Client: The target is the saposin-like type B region 1 domain-containing protein from Calicophoron daubneyi.

Target sequence: MNALFAVLFIVVAAQAKPIKTNSNCDLCLETMDKVKNLILGGATEADVLEEVLYFCSKMPLKERCKAKAKDSVKDWVKAKNKFYADEACLRLKACRAC

Starting minibinder: SPLEELKEVIEFLKKNKKFSSEKAEEMLKIAEEIYEMLKKRPRSDRRKNLMYLVMFLLGRFMRRVEAGESPNKAAEESIKQLKKIYKKLKKEQ

Predicted starting complex, target first:
């Protein structure tokens, strides 16, 4: 078992099935829901940024995603319960009209 | 479920020699103790959020070891944060 599989426990939960082809939006929504749980659990801005940048590294336009993440994470951590995954994913440009 | 996911991460790390060290064993013992305390609680958003925070700390350990950091050093960083969670849960009992 290599570290890549183990790392997916945090960003993309391993489901009962092999990972199917998912849209970038679906992966983002799943990831950002977990990011909300981290924020509410007391993760710092640095922790949250680390997780979001890791997600962005998997996106087709990863540098744009990373730039948006750096601009947004402070506000997301401050928002706490008012953080919504769909809004975050629109901000990161991972979703459209989702 | 987050409870099952946390258990799976802990068991994976216990079995994988790549992540093995004295400090990693200590880290996993603390994580198991937190798991047992959280398991006893009724379902709540806070319980779920803390489980994901613990999983994040174990994931950070794994990523740092993969990046070449020694398992002992990576584990010590996660132990510090895990102990804070443990103490907080103990006070709430």
């Amino acid at each position: 078992m290599n570290a890549l599989f183990a790392v997916l426990f945090i960003v993309v939960a391993a489901q009962a099935k092999p990972i199917k082809t998912n849209s970038n939006c679906d992966l983002c929504l799943e990831t950002m829901d977990k990011v909300k749980n981290l924020i509410l659990g007391g993760a710092t801005e640095a922790d949250v940024l680390e997780e979001v940048l890791y997600f962005c590294s998997k996106m087709p336009l990863k540098e744009r995603c990373k730039a948006k993440a750096k601009d947004s994470v402070k506000d997301w951590v401050k928002a706490k319960n008012k953080f919504y995954a769909d809004e975050a994913c629109l901000r990161l440009k991972a979703c459209r009209a989702c | 479920s987050p409870l099952e996911e946390l258990k799976e991460v802990i068991e994976f790390l216990k079995k994988n020699k790549k992540f093995s060290s004295e400090k990693a064993e200590e880290m996993l013992k603390i994580a198991e103790e937190i798991y047992e305390m959280l398991k006893k609680r009724p379902r709540s958003d806070r319980r779920k959020n803390l489980m994901y925070l613990v999983m994040f700390l174990l994931g950070r350990f794994m990523r740092r070891v993969e990046a070449g950091e020694s398992p002992n050093k990576a584990a010590e960083e996660s132990i510090k944060q895990l102990k804070k969670i443990y103490k907080k849960l103990k006070k709430e009992q």

Consultant: All structures and binding outcomes here are computed predictions, and none comes from an assay.

Client: What does R60Q do to the binder?

Consultant: It makes the design less likely to bind, by the model. Arg60, on the binder's third helix, forms salt bridges with the target's Asp47 and Glu50. With glutamine there, the model cannot place the binder reliably. The starting interface probably depends on that positive charge facing an acidic patch, so the starting design stays the parent.

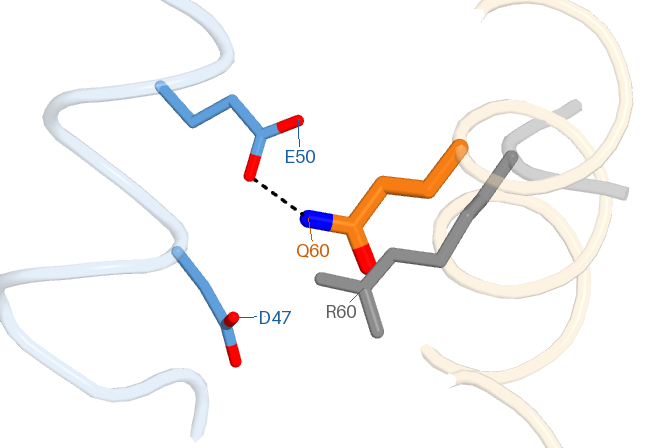
R60Q beside the target's Asp47 and Glu50, with the old side chain gray, the new one orange and target residues blue. Dashes in these pictures mark polar contacts in a single prediction; the text follows the consensus of the predictions, so the two can differ.

Client: How about M55L with F56I?

Consultant: Binding becomes less likely in the prediction, and the parent stays. Both sit on helix 3, where Met55 has no lasting target contact but Phe56 rests against the target's Leu38 and Asp47. No dependable pose emerges. Smaller, branched isoleucine may fail to cover what the ring covers, though the edits are not separated.

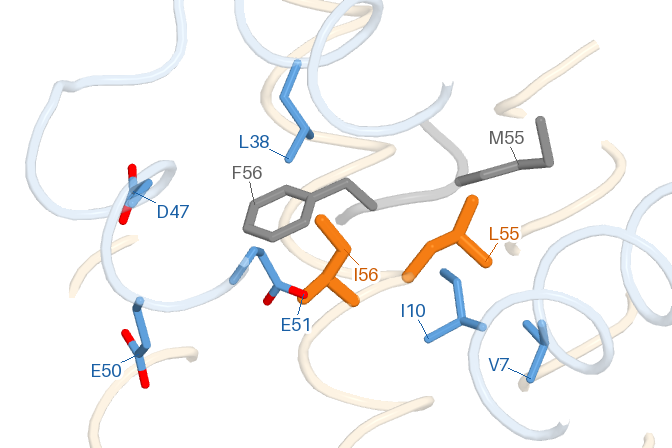
F56I and M55L with target residues including Leu38, Asp47, Glu50 and Glu51.

Client: And V9I together with M55E?

Consultant: The model rates this less likely to bind, so neither edit is kept. Val9, on helix 1, and Met55 both lack steady target contacts, yet the binder's placement becomes uncertain. The contacts don't explain it, although a glutamate could be unwelcome near an acidic target surface.

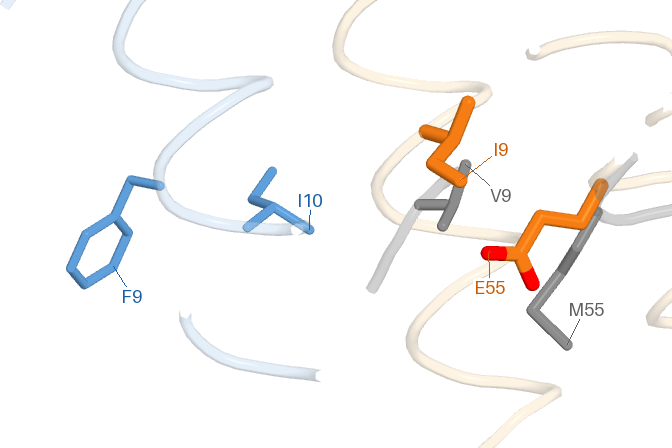
V9I and M55E with the target's Phe9 and Ile10.

Client: What happens with N49S and L53F?

Consultant: This design is more likely to bind, by the model, and becomes the parent. The pose shifts. Ser49 keeps the asparagine's contacts with the target's Asn37 and Leu40 and adds a hydrogen bond to Asn37. Further along helix 3, Leu53 meets the target's Ala43, whereas Phe53 spreads across Leu38, Gly41, Gly42 and Ala43. Glycines leave backbone exposed, which plausibly suits a flat ring. Either edit could be responsible, or both.

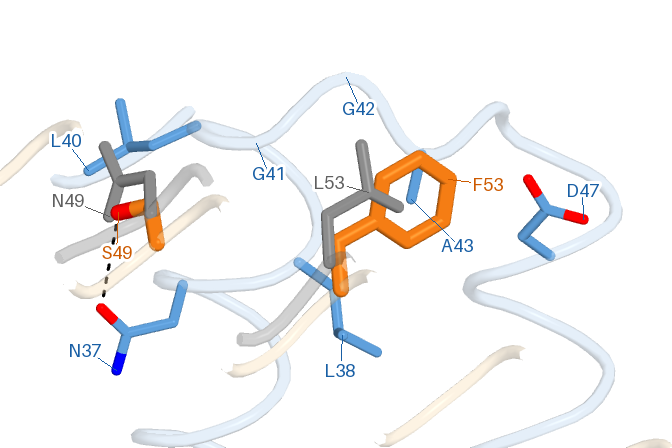
L53F and N49S with the target's Asn37, Leu38 and Leu40 through Ala43.

Client: What about G59Q alone?

Consultant: Predicted binding becomes far more likely, and this is the new parent. Gly59, on helix 3, has no steady target contact, while glutamine reaches out to hydrogen-bond with the target's Lys34. As the pose adjusts, the binder's Arg60 settles against the target's Glu50, and Arg63 gives up its salt bridge to that residue. The gain probably reflects the new bond, perhaps with a steadier helix, since glycine is a poor helix former.

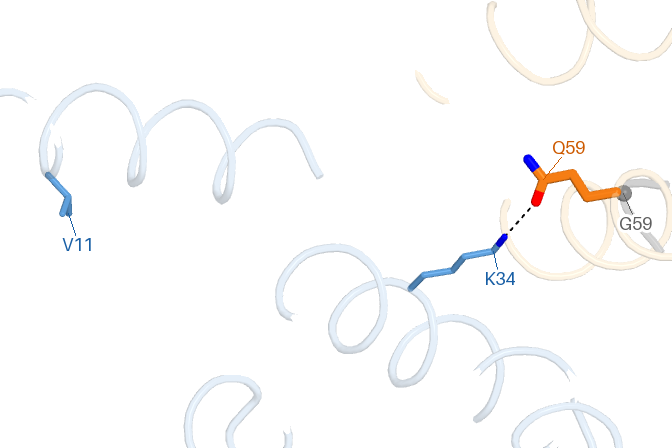
G59Q with the target's Val11 and Lys34.

Client: How do M55A, R60Q, Q81R and K90I fare together?

Consultant: They make binding more likely by the model, and all four pass into the parent. Gln60 replaces the arginine's salt bridges with hydrogen bonds to the target's Asp47 and Glu50, still lying against Glu50. On helix 4, Gln81's hydrogen bond to Asp47 becomes a salt bridge from Arg81. The pose moves, and the binder's Arg63 regains its bridge to Glu50 as Arg64 loses one. Positions 55 and 90 stay off the interface.

R60Q is unfavorable in the starting design, so context seems to matter. Arg81 may now supply the charge that position 60 gives up, but no edit can be credited separately.

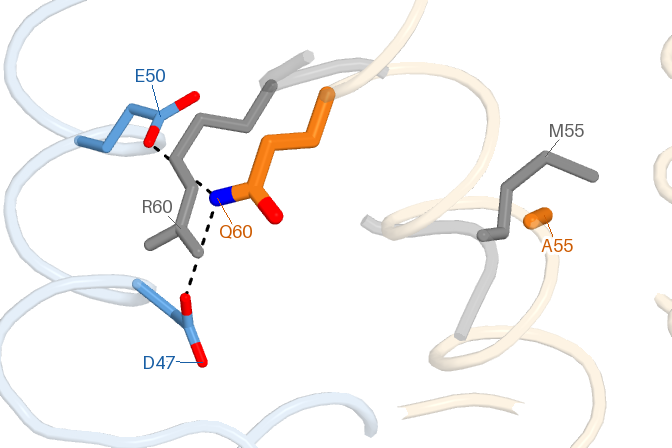
R60Q and M55A with the target's Asp47 and Glu50.

Client: What comes of V9I, F19Y, S49N and K84E?

Consultant: The result is less likely to bind in the model, and the parent is unchanged. Asn49 still touches the target's Asn37 and Leu40 but lacks serine's hydrogen bond to Asn37. Positions 9, 19 and 84, in helix 1, a loop and helix 4, have no steady target contact before or after. The missing bond is the visible suspect, though indirect effects remain possible.

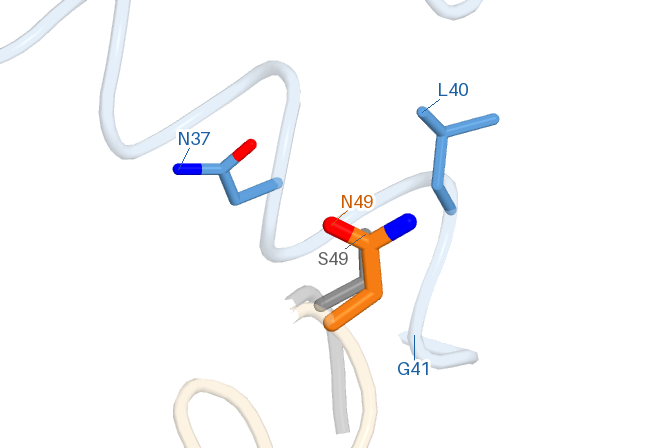
S49N with the target's Asn37, Leu40 and Gly41.

Client: And F56Y with Q59I?

Consultant: By the model, that pair is far less likely to bind, and it is dropped. Tyr56 preserves the ring's contacts with the target's Leu38, Asp47 and Glu51 and even adds a hydrogen bond to Glu50. Nonpolar Ile59, however, loses the bond to the target's Lys34. The binder's Gln60 also stops resting against Glu50, and Arg63 loses its bridge there. Losing Gln59 may be the main cost, but the tyrosine hydroxyl could also disturb its neighbors around Glu50.

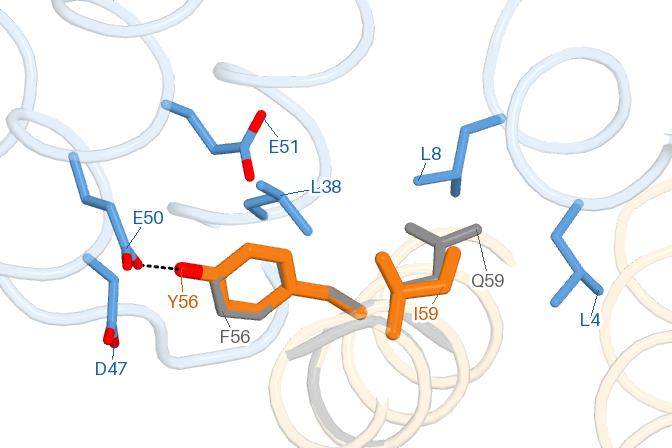
F56Y and Q59I, with the old binder laid onto the new pose, and target residues including Leu38, Asp47, Glu50 and Glu51.

Client: What do K48E and F53M do?

Consultant: They leave the design far less likely to bind in the prediction, so the parent stands. Lys48, on helix 3, lies against the target's Asn37, and glutamate loses that contact. Met53 retains the target's Gly41 and Ala43 but not Gly42. The binder's Ser49 also separates from Asn37 and Phe56 from Glu51, although Tyr52 gains contact with the target's Lys34. Charge reversal, a narrower side chain at 53, or both may loosen this end of the helix.

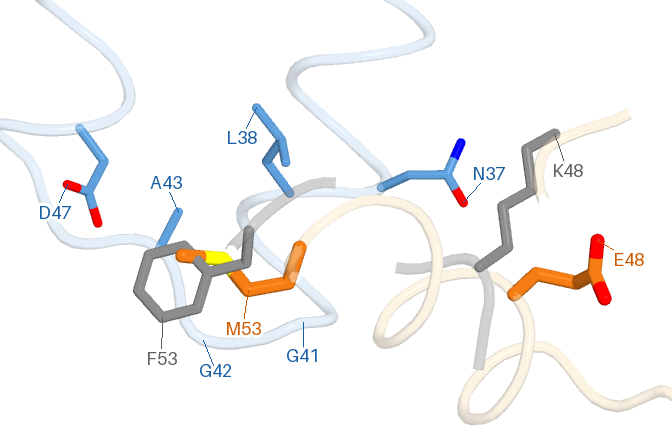
F53M and K48E with the target's Asn37, Leu38, Gly41, Gly42 and Ala43.

Client: What about R81N?

Consultant: This single edit makes predicted binding far less likely and is not kept. Arg81 forms a salt bridge with the target's Asp47, while Asn81 has no lasting target contact. Asparagine is neutral and probably too short to span the gap from helix 4, which the longer glutamine manages in an earlier parent.

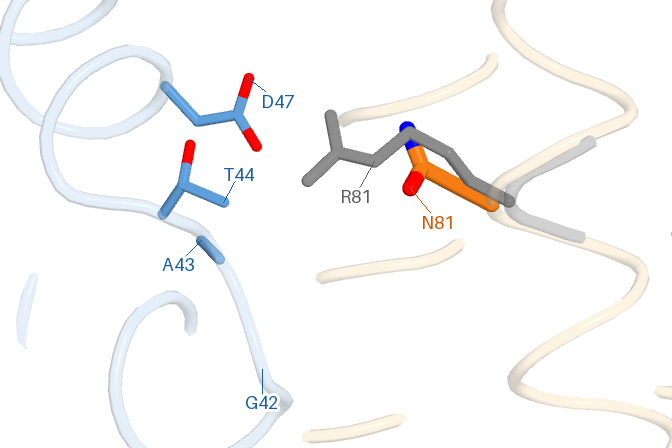
R81N with the target's Gly42, Ala43, Thr44 and Asp47.

Client: How does the design do with E5Y, L50A, F56P and Q59N?

Consultant: It is far less likely to bind, by the model, and is set aside. In the parent, Glu5 and Leu50 only graze the target's Gln15 and Gly41, respectively, while Phe56 and Gln59 make firm contacts. The edited binder has no trustworthy placement. Proline removes the ring and may kink helix 3, and asparagine may fall short of the target's Lys34, but their effects cannot be untangled.

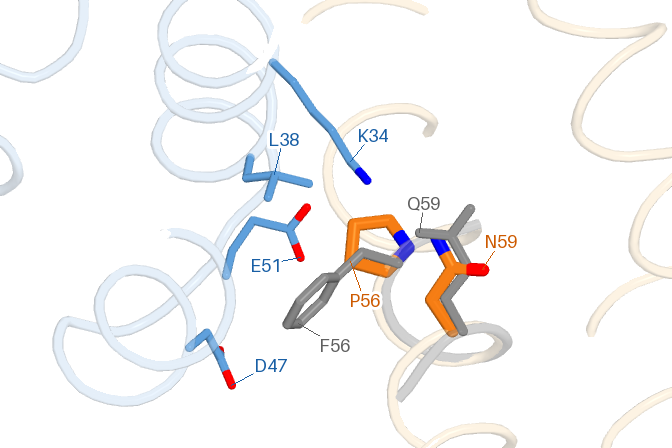
F56P and Q59N, laid onto the parent's pose, with the target's Lys34, Leu38, Asp47 and Glu51.

Client: And S49Q plus F53R?

Consultant: The model finds binding far less likely, and the parent remains. Gln49 keeps the target's Leu40 but loses Asn37. Arg53 hydrogen-bonds to the backbone of the target's Gly41 and touches Ala43, without covering the loop as phenylalanine does. The pose shifts, breaking the bonds from the binder's Gln59 to Lys34 and Gln60 to Asp47. These long polar side chains may fit poorly enough to displace the helix.

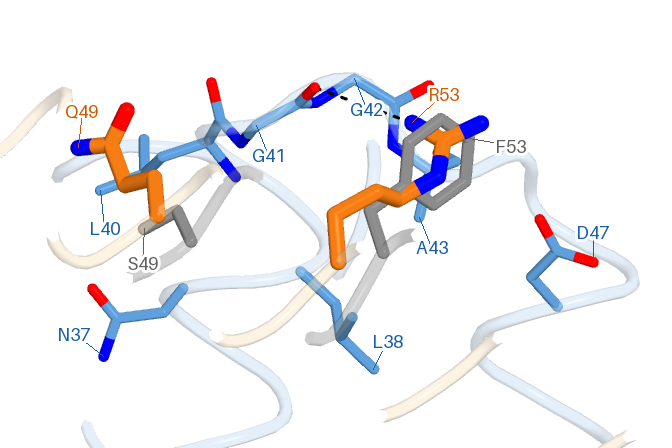
F53R and S49Q with the target's Asn37, Leu40, Gly41, Gly42 and Ala43.

Client: What follows from L50I and F53T?

Consultant: Predicted binding is far less likely, so both are discarded. Ile50 loses leucine's faint touch on the target's Gly41, and Thr53 merely brushes Leu38 and Gly41. In the altered pose, the binder's Ser49 leaves Asn37 and Gln60 loses its bond to Asp47. Threonine is probably too small to replace the ring, and both new residues branch near the backbone, which helices tend to disfavor.

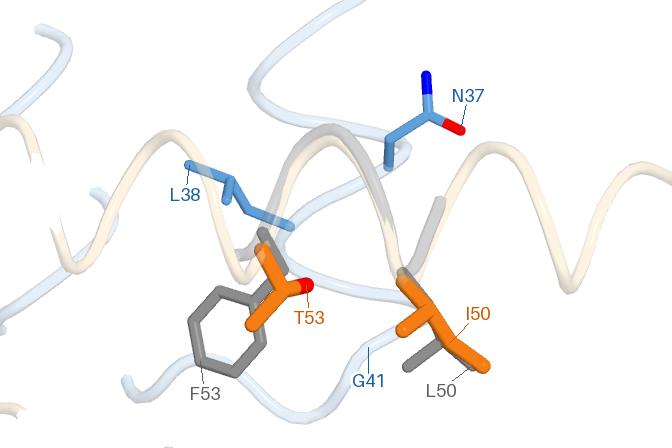
F53T and L50I, with the old binder laid onto the new pose, and the target's Asn37, Leu38 and Gly41.

Client: What about Q59I, Q60N, R63Q and R81L?

Consultant: Together they are far less likely to bind, by the model, and none is retained. The parent uses these positions to engage the target's Lys34, Asp47, Glu50, Glu51 and Tyr54. With both positive charges gone, position 59 nonpolar and position 60 shortened, the model finds no convincing arrangement. Dismantling that polar network is the likely cause.

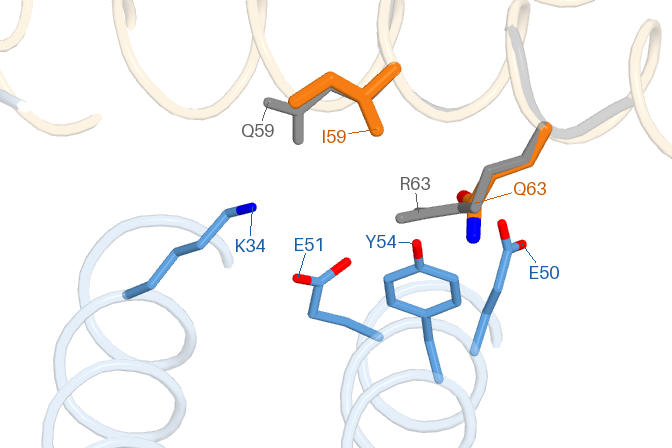
R63Q and Q59I, laid onto the parent's pose, with the target's Lys34, Glu50, Glu51 and Tyr54.

Client: And R63H by itself?

Consultant: Binding is far less likely in the prediction, and the parent holds. Arg63, on helix 3, bridges to the target's Glu50 and Glu51 and leans on Tyr54. Histidine, shorter and mostly neutral, only skims Glu50. The pose shifts, separating the binder's Phe56 from Glu51 and breaking Gln59's bond to Lys34. Arginine's reach and charge appear to anchor the neighboring contacts too.

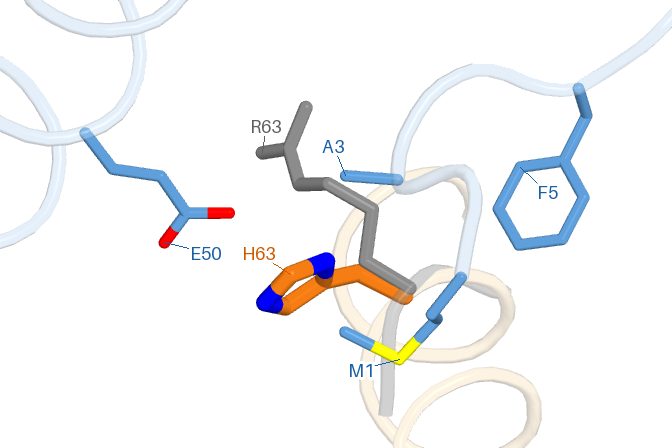
R63H, with the old binder laid onto the new pose, and the target's Met1, Ala3, Phe5 and Glu50.

Client: What do S1I, E5V, K48Q and Y52F give?

Consultant: A design that the model considers far less likely to bind, leaving the parent in place. Ser1, at the chain's tip, has no steady contact, Glu5 grazes the target's Gln15, and Lys48 and Tyr52 both lie against the target's Asn37. The new pose is unreliable. Losing the lysine charge or tyrosine hydroxyl might matter, but the contacts do not identify a cause.

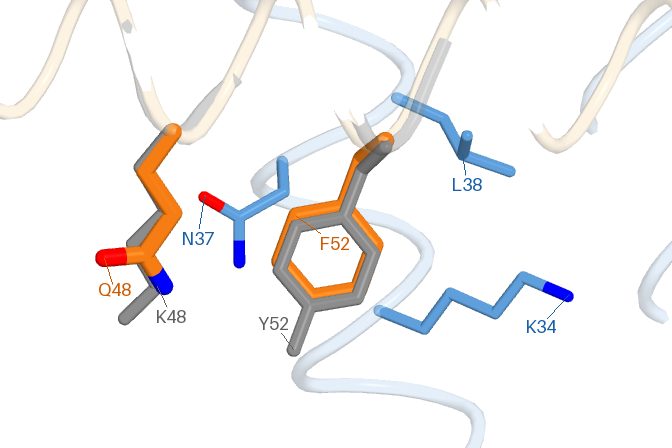
Y52F and K48Q, laid onto the parent's pose, with the target's Lys34, Asn37 and Leu38.

Client: Which design is best overall?

Consultant: The one carrying N49S, L53F, M55A, G59Q, R60Q, Q81R and K90I. By the model it is far more likely to bind than the start, and its interface is predicted with confidence.

Final sequence: SPLEELKEVIEFLKKNKKFSSEKAEEMLKIAEEIYEMLKKRPRSDRRKSLMYFVAFLLQQFMRRVEAGESPNKAAEESIKRLKKIYKKLIKEQ

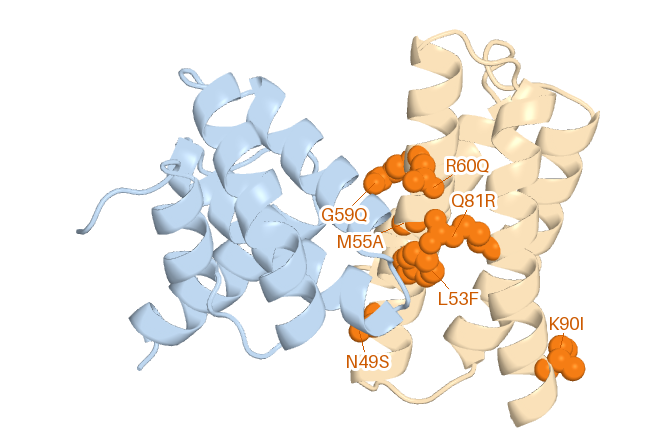
The whole final complex, with the target pale blue, the binder pale orange and side chains that differ from the start as orange spheres.

Client: What does this target want from a binder?

Consultant: The predictions favor helix 3 carrying the interface, supported from helix 4. Single edits give the clearest evidence: glutamine at 59 for the target's Lys34, arginine at 63 for Glu50, Glu51 and Tyr54, and arginine at 81 for Asp47. Position 60 suits a long hydrogen-bond donor facing Asp47 and Glu50, with glutamine succeeding only in a design that also has Arg81.

Combined edits suggest phenylalanine at 53 over the target's Gly41 to Ala43, phenylalanine at 56 against Leu38, Asp47 and Glu51, and a small serine at 49 bonding to Asn37, flanked by the binder's Lys48 and Tyr52.

The predictions disfavor shortening or neutralizing the arginines at 63 and 81. Less certainly, they argue against replacing either phenylalanine, putting a nonpolar residue at 59, introducing proline into helix 3, or gaining a new hydrogen bond at the expense of established contacts.